# Side-chain swaps in a minibinder against a thioredoxin-dependent peroxiredoxin

The target is a thioredoxin-dependent peroxiredoxin from an Ignavibacteriota bacterium.

Target sequence: MVGEVAENFSLNDQDGKTFNLYENLDGSVLLIFYPKDDSPVCTKQLSNYQKELQLLKNSGIKVVGINTNSEKSHRSFCNKLSLEFPLLADKAKSVSRQFNALNIFGINKRKLVFINQNRTIEFEKTVLPNRYVSASQILRLAKQLI

Starting binder: SRLKRELLANAIMFVYFLKTASPEERKAYLKGIRDIFKELGIKYSDEEDLVKKTYEAVDKAFGQ

The two are predicted to dock like this:
């Protein structure tokens, strides 16, 4: 999908607020597809992104988490980790399927999709579900893309 | 080899899900791992062995 135009979508975040991809591409958007709220690796990953959130924002990167859990689950998870970025509920799985982020069990892969302000997918990276890409590595990858 | 890697990635995902699973979720996740092992022909004796062999198979297939 790298080099392709990302298809638009709308999903609700943990507070019931609608997130529309194209309306948020005044900079870059990093889509974080992750398997499940409250799991140990997801907790570590999203806490790492929250710790470095200001650096990501200063680089023009909006971070958005996506999985198939409910808005209520996301709100609980977000509160536990004090997250200041959206967690989007893809209960219909349509967005996760659109970005090839579903495994054979219909659960999200751990996948990053980086979308620039021209709606173009600049990179994507899938890792084992027991691993994650750190904010430091994301910042290095983004620097290579200008 | 690609199918094997996909199955093993899902198996390790289910192992990590077990750590915070409810009793109902636990049953489903263990079934998922067992079904993957059946497809891959991997024998196991009990739940502890199932988890151990998942880590071993993932390490062999993906390195480290």
């Amino acid at each position: 999908m790298v080099g392709e135009v990302a298809e638009n979508f709308s999903l609700n975040d943990q507070d019931g607020k609608t997130f529309n991809l194209y309306e948020n591409l005044d900079g870059s958007v990093l889509l974080i597809f992750y398997p499940k709220d409250d799991s140990p690796v997801c907790t570590k990953q999203l806490s790492n992104y929250q710790k470095e959130l200001q650096l990501l924002k200063n680089s023009g990167i909006k971070v958005v988490g996506i999985n198939t859990n409910s808005e209520k689950s996301h709100r609980s998870f977000c509160n536990k980790l004090s997250l200041e970025f959206p967690l989007l509920a893809d209960k219909a799985k349509s967005v996760s399927r659109q970005f090839n982020a579903l495994n054979i069990f219909g659960i999200n892969k751990r996948k990053l999709v980086f979308i620039n302000q021209n709606r173009t997918i600049e990179f994507e990276k899938t890792v084992l579900p027991n691993r994650y890409v750190s904010a430091s590595q994301i910042l290095r990858l983004a620097k290579q893309l200008i | 080899s690609r199918l094997k890697r996909e199955l093993l990635a899902n198996a390790i995902m289910f192992v990590y899900f077990l750590k915070t699973a409810s009793p109902e979720e636990r049953k489903a996740y263990l079934k998922g791992i067992r079904d993957i092992f059946k497809e891959l022909g991997i024998k196991y004796s009990d739940e502890e062995d199932l988890v151990k062999k998942t880590y071993e198979a993932v390490d062999k297939a993906f390195g480290q």

Every structure and binding effect described here is predicted by computation, not measured.

## M13→I

The first swap puts a branched isoleucine in place of M13, in the binder's first helix. The starting design has no reliable placement on the target, so the methionine has no known partners. When binding is assessed, the variant is predicted to bind less strongly than the start. Its placement is also uncertain, leaving no contacts to explain the drop. The starting design remains the current lead.

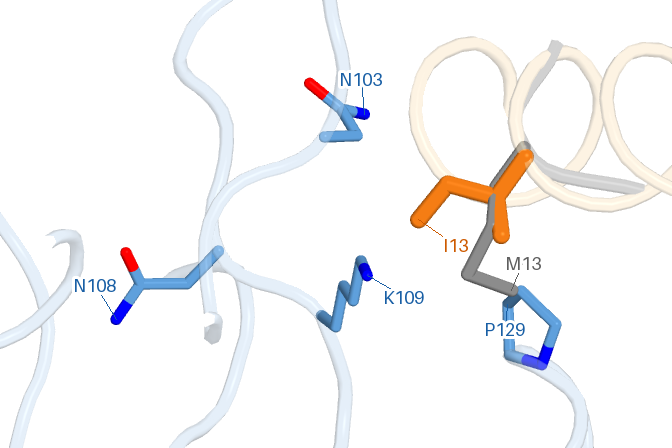
M13→I near target N103, N108, K109 and P129, with the old binder laid onto the new pose, the old side chain gray, the new one orange and target residues blue. Dashes in these pictures mark polar contacts in a single prediction; the text goes by what most predictions agree on, which may be fewer bonds.

## N10→T

N10, also in helix 1, likewise has no assignable contacts. Once N10→T is made, the predicted interaction is greatly strengthened, and this design becomes the current lead.

The binder now takes a definite position, with T10 hydrogen-bonding to target N103 and resting against F105. Threonine offers both a hydroxyl and a methyl group, which probably suits a spot where a polar side chain neighbours an aromatic ring.

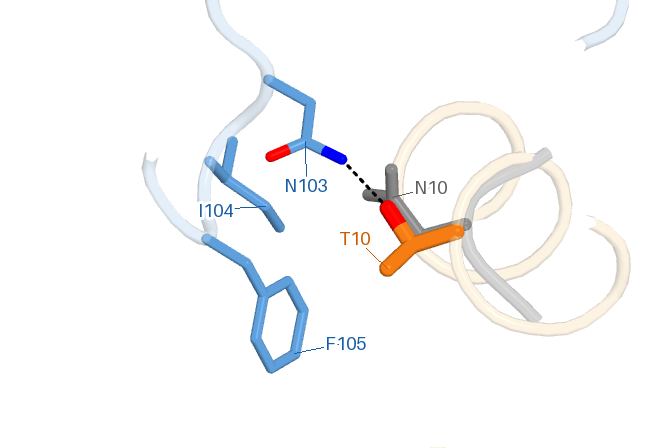
N10→T beside target N103, I104 and F105.

## F62→I/Q64→W

Binder F62, in helix 3, lies against target L128, while the terminal Q64 has no lasting partner. Modelling places F62→I/Q64→W far below the current lead.

The variant has no trustworthy pose. Isoleucine may not reach L128 as the phenyl ring does, or tryptophan may be awkward at the chain's end; the pair cannot be separated.

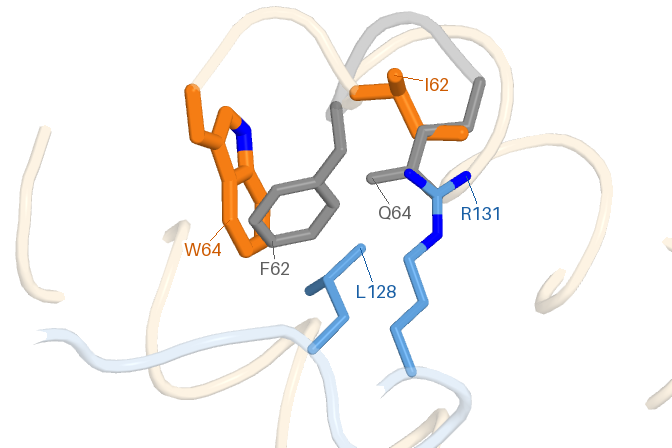
F62→I/Q64→W with target L128 and R131.

## L7→F

In helix 1, L7 leans on I104 in a target loop. Following L7→F, predicted binding is sharply reduced.

The model no longer places the binder with confidence. Both residues are hydrophobic, so the likely difficulty is shape: a rigid ring may not fit where leucine does.

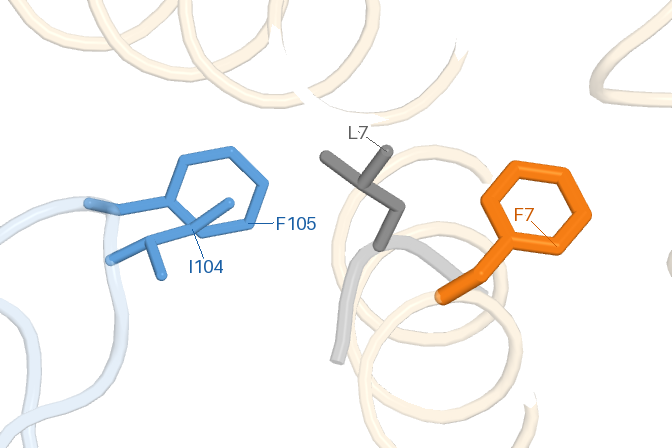
L7→F next to target I104 and F105.

## T10→Y/M13→W/F62→N

In the current lead, T10 meets target N103 and F105, M13 nestles among P35, I107 and P129, and F62 covers L128. Set against that design, the T10→Y/M13→W/F62→N variant is a far weaker predicted binder.

No dependable pose emerges. The large rings could crowd the face of helix 1, while asparagine makes a poor partner for a leucine. Any of these might be responsible.

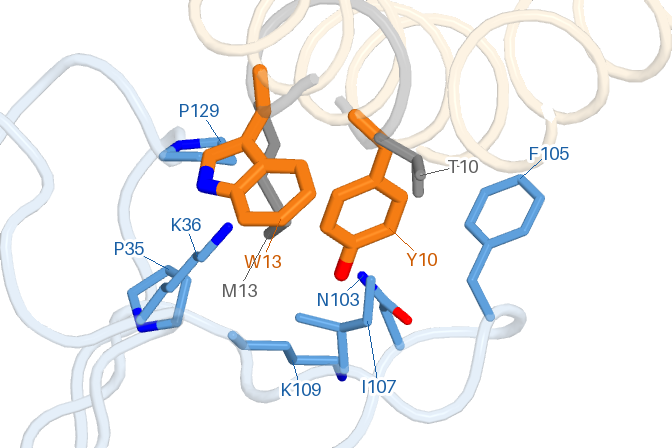
T10→Y and M13→W among target P35, N103, F105, I107 and P129.

## L3→A/F62→L

This design shortens L3, which only grazes target I104, and replaces F62, the partner of target L128, with leucine. In the variant, the modelled bond with the target is much weaker than in the current lead.

Its docking is unresolved. Since L3 contributes little contact, suspicion falls on losing the ring at 62, although alanine could also disturb the binder's own packing.

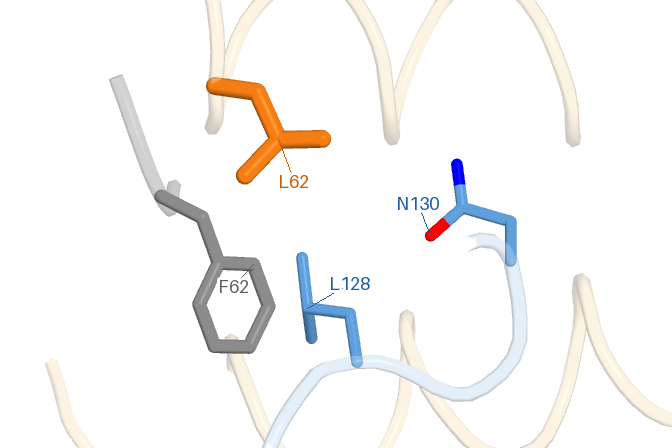
F62→L near target L128 and N130.

## E6→K/M13→S/Y29→T

Binder E6 lies along target I104, M13 sits among P35, I107 and P129, and Y29 in helix 2 brushes K36. Assessed against the target, E6→K/M13→S/Y29→T is expected to bind far less strongly than the current lead.

The binder has no clear position. Serine would leave the hydrophobic patch under M13 largely uncovered, a plausible cost, but the charge reversal and the lost tyrosine may also matter.

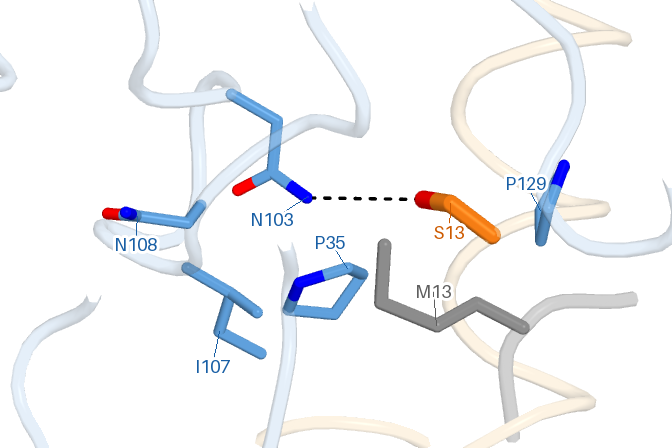
M13→S with target P35, I107 and P129.

## I12→M/F62→S

I12 in helix 1 contacts target P129 and N130, and F62 contacts the adjoining L128. Once I12→M/F62→S is made, the computed interaction is severely undermined.

Again the pose is uncertain. Both swaps alter how the binder holds one target loop, the first adding flexibility and the second removing nonpolar surface. Every replacement of F62 so far has fared badly, though always alongside other swaps.

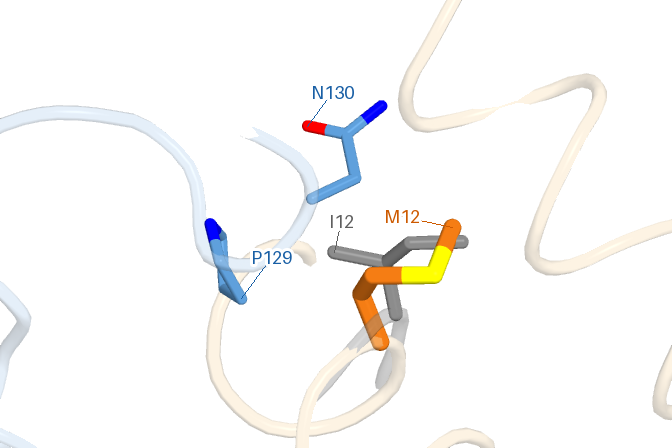
I12→M beside target P129 and N130.

## T20→L

T20, near the end of helix 1, rests on P40 in a target helix. The prediction puts T20→L well below the current lead, by a large margin.

The binder still docks, but L20 touches target S39 instead of P40. Leucine is longer and has no hydroxyl, so it probably fits this fairly polar stretch less well than threonine.

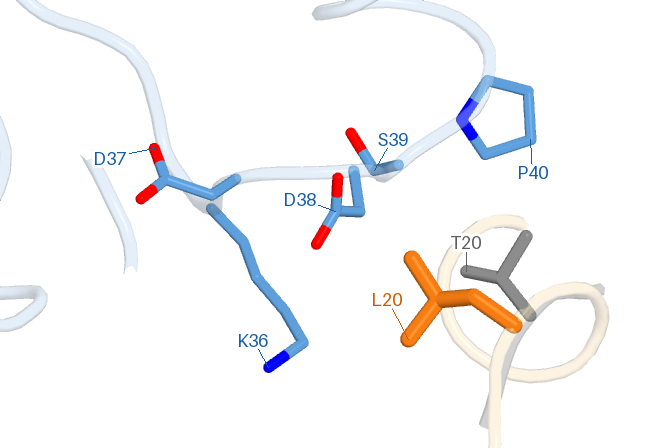
T20→L along target residues K36 to P40.

## A9→V/T10→R/K19→E

All three positions lie in helix 1: A9 lightly touches target L128 and P129, T10 engages N103 and F105, and K19 lies against P40. Following A9→V/T10→R/K19→E, modelled binding falls steeply.

The complex loses its defined arrangement. A long, charged arginine seems a poor substitute for the threonine that first settled the pose, but the other swaps could share the blame.

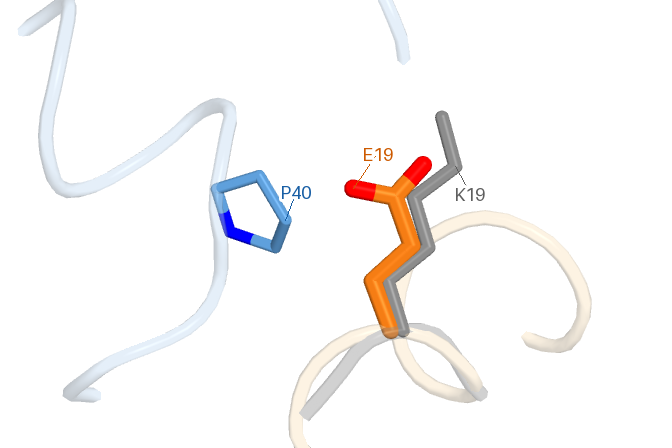
K19→E near target P40, with the variant laid onto the earlier design's pose.

## A9→K/Y16→D/Y55→H

Binder A9 only skims target L128 and P129, Y16 in helix 1 spans V41 and N130, and Y55 in helix 3 makes no consistent target contact. Set against the current lead, A9→K/Y16→D/Y55→H is a stronger predicted binder, and all three swaps are carried forward.

K9 now lies fully against L128 and P129, presumably using the hydrocarbon part of its side chain. D16 hydrogen-bonds to target S39 and the backbone of V41, and touches P40 and the rest of V41. A carboxylate suits the start of a helix, where backbone NH groups lack partners. H55 still has no regular target contact.

Elsewhere, binder L7 takes up contact with target F105 as F14 gives it up, and T20 gains a hydrogen bond to the backbone of target D38. The gain cannot be assigned to any one swap.

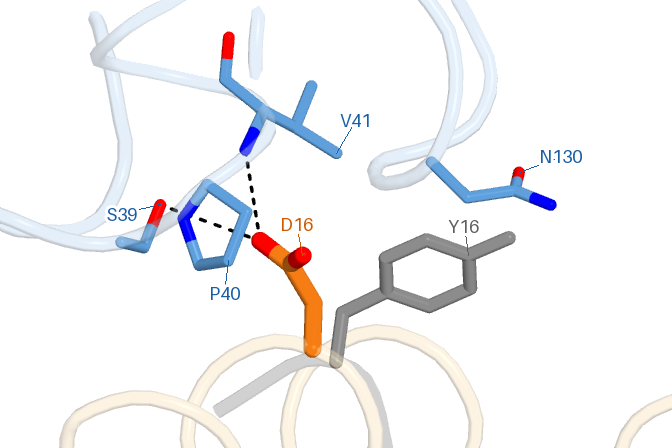
Y16→D with target S39, P40, V41 and N130.

## L7→F revisited

L7 now sits against target F105, giving the same swap a different setting. In the L7→F variant, the predicted bond with the target is far weaker than in the current lead.

F7 keeps no stable contact with the target, despite the aromatic neighbour on offer. The same result in both backgrounds suggests that leucine's size and shape matter here.

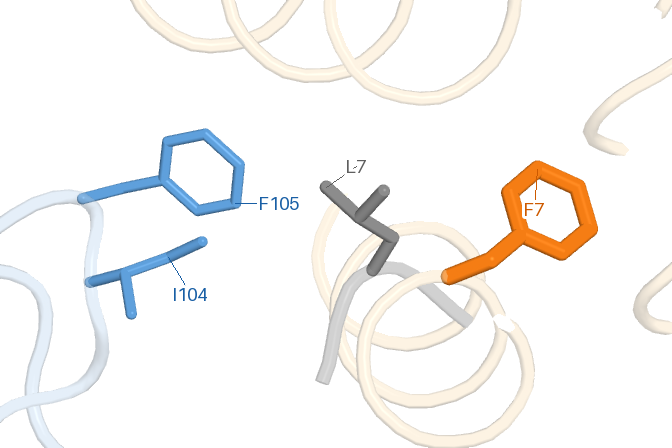
L7→F near target I104 and F105.

## K19→Q

Binder K19 runs alongside target P40. When binding is assessed for K19→Q, the variant is predicted to bind much less strongly than the current lead.

It cannot be placed reliably. Glutamine, like the glutamate tried earlier, is shorter than lysine and lacks its positive charge. Lysine's longer hydrocarbon chain may cover the proline better, but that contact alone hardly explains so large a loss.

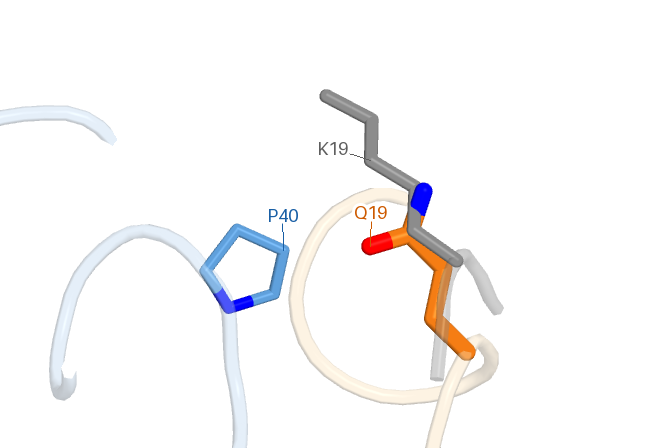
K19→Q beside target P40.

## D16→V

Binder D16 hydrogen-bonds to target S39 and the V41 backbone while touching P40 and V41. Once D16→V is made, the modelled interaction is badly undermined.

V16 contacts V41 and N130, as tyrosine did, but its side chain cannot form hydrogen bonds. Binder E6, K9 and T20 also lose their contacts with target I104, P129 and P40, respectively. This single swap suggests that aspartate's polar bonds help hold the whole helix in register.

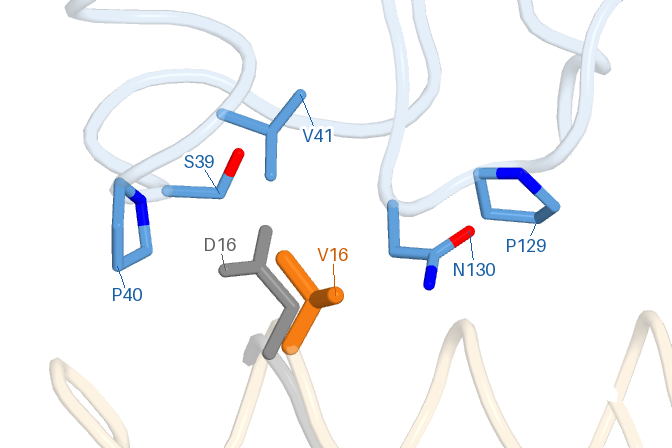
D16→V with target S39, P40, V41, P129 and N130.

## L3→P/K9→R/Y29→I

Binder L3 is at the fringe of target I104, K9 lies over L128 and P129, and Y29 rests against K36. Computation places L3→P/K9→R/Y29→I far below the current lead.

R9 keeps lysine's partners, whereas neither P3 nor I29 holds on to the target. The likelier costs are therefore the lost tyrosine contact and a proline that may distort the start of helix 1, though arginine is not cleared.

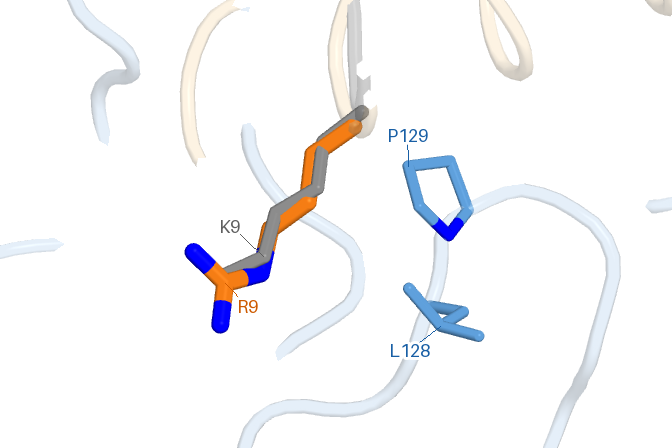
K9→R against target L128 and P129.

## F14→Y/L18→V

In helix 1, F14 contacts target I107, and L18 has no persistent target partner. Following F14→Y/L18→V, predicted binding is enhanced, and the design becomes the current lead.

Y14 still contacts I107, and V18 remains uninvolved, so the contacts do not explain the gain. The added hydroxyl or the smaller residue at 18 might subtly adjust the binder's own packing.

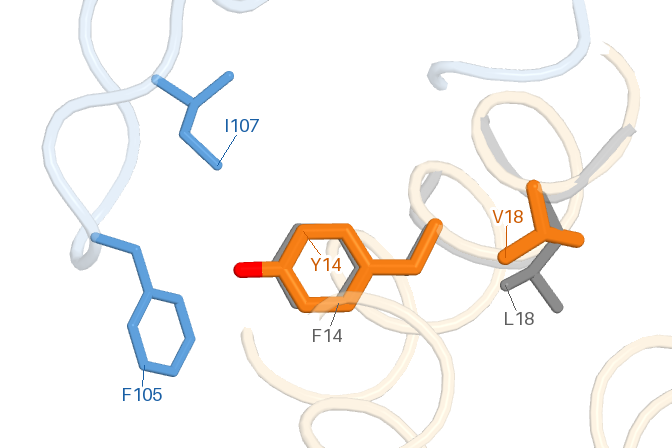
F14→Y/L18→V near target F105 and I107.

## E6→L/E25→D/Q64→R

In the current lead, E6 lies against target I104, E25 in helix 2 forms a salt bridge with K36, and Q64 hydrogen-bonds to R131. The E6→L/E25→D/Q64→R variant is, by comparison, a much weaker predicted binder.

Its position on the target is doubtful. Aspartate keeps the charge but may fall short of K36, and arginine at 64 could repel R131. The effect of L6 cannot be separated from these.

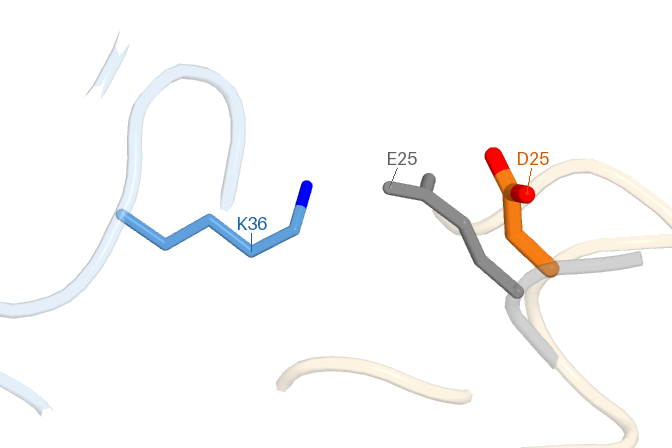
E25→D near target K36, with the variant laid onto the earlier design's pose.

## E6→V/L7→M/F17→R

Along helix 1, E6 meets target I104, L7 meets F105, and F17 lies across P35, K36 and S39. In the E6→V/L7→M/F17→R variant, the computed bond with the target is far weaker than in the current lead.

No convincing pose remains. Arginine would replace a broad ring with a positive charge beside K36, a plausible penalty, although the other swaps also change the grip on I104 and F105.

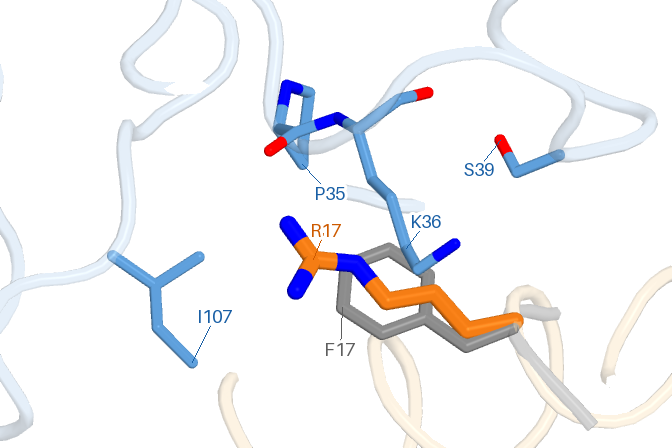
F17→R with target P35, K36, S39 and I107, the variant laid onto the earlier design's pose.

## The resulting design

The best design overall carries A9→K/N10→T/F14→Y/Y16→D/L18→V/Y55→H. It has a confidently modelled interface and is predicted to bind far more strongly than the start.

Final binder: SRLKRELLKTAIMYVDFVKTASPEERKAYLKGIRDIFKELGIKYSDEEDLVKKTHEAVDKAFGQ

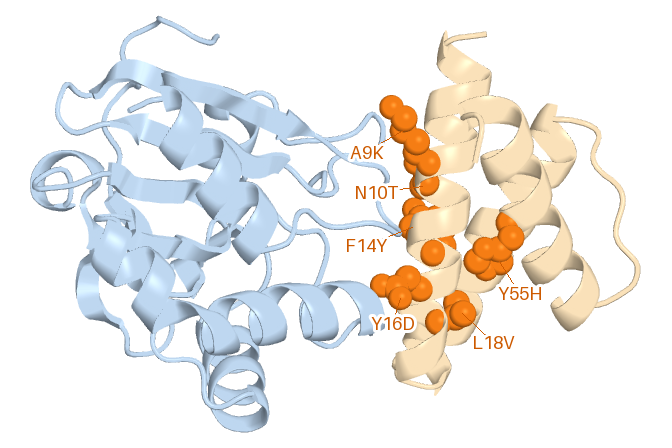
The whole final complex, with the target pale blue, the binder pale orange and the side chains that differ from the start as orange spheres.

## What this target wants from a binder

The predictions favor a helix that lays well-fitted nonpolar surface across the target's loops. Binder E6, L7 and T10 cover target I104 and F105. M13 sits among P35, I107 and P129, Y14 meets I107, and F17 spans P35, K36 and S39. K9 and I12 hold the loop from L128 to N130. Single swaps support a compact threonine at 10 and leucine at 7, although T10's early hydrogen bond to N103 is not among the final contacts.

Around target D38 to V41, the predictions favor short polar side chains: aspartate at binder position 16 to bond with S39 and the V41 backbone, and threonine at 20 to bond with the D38 backbone. A long lysine at 19 suits P40.

The other parts of the binder add E25 and Y29 against target K36, F62 against L128, and Q64 bonded to R131. These look worth keeping, though they were changed only in combination with other swaps.

The clearest things to avoid are phenylalanine at 7, valine at 16, glutamine at 19 and leucine at 20. More tentatively, the predictions disfavor bulky residues at 10, replacements for M13, smaller residues at 62, and positive charges facing target K36 or R131.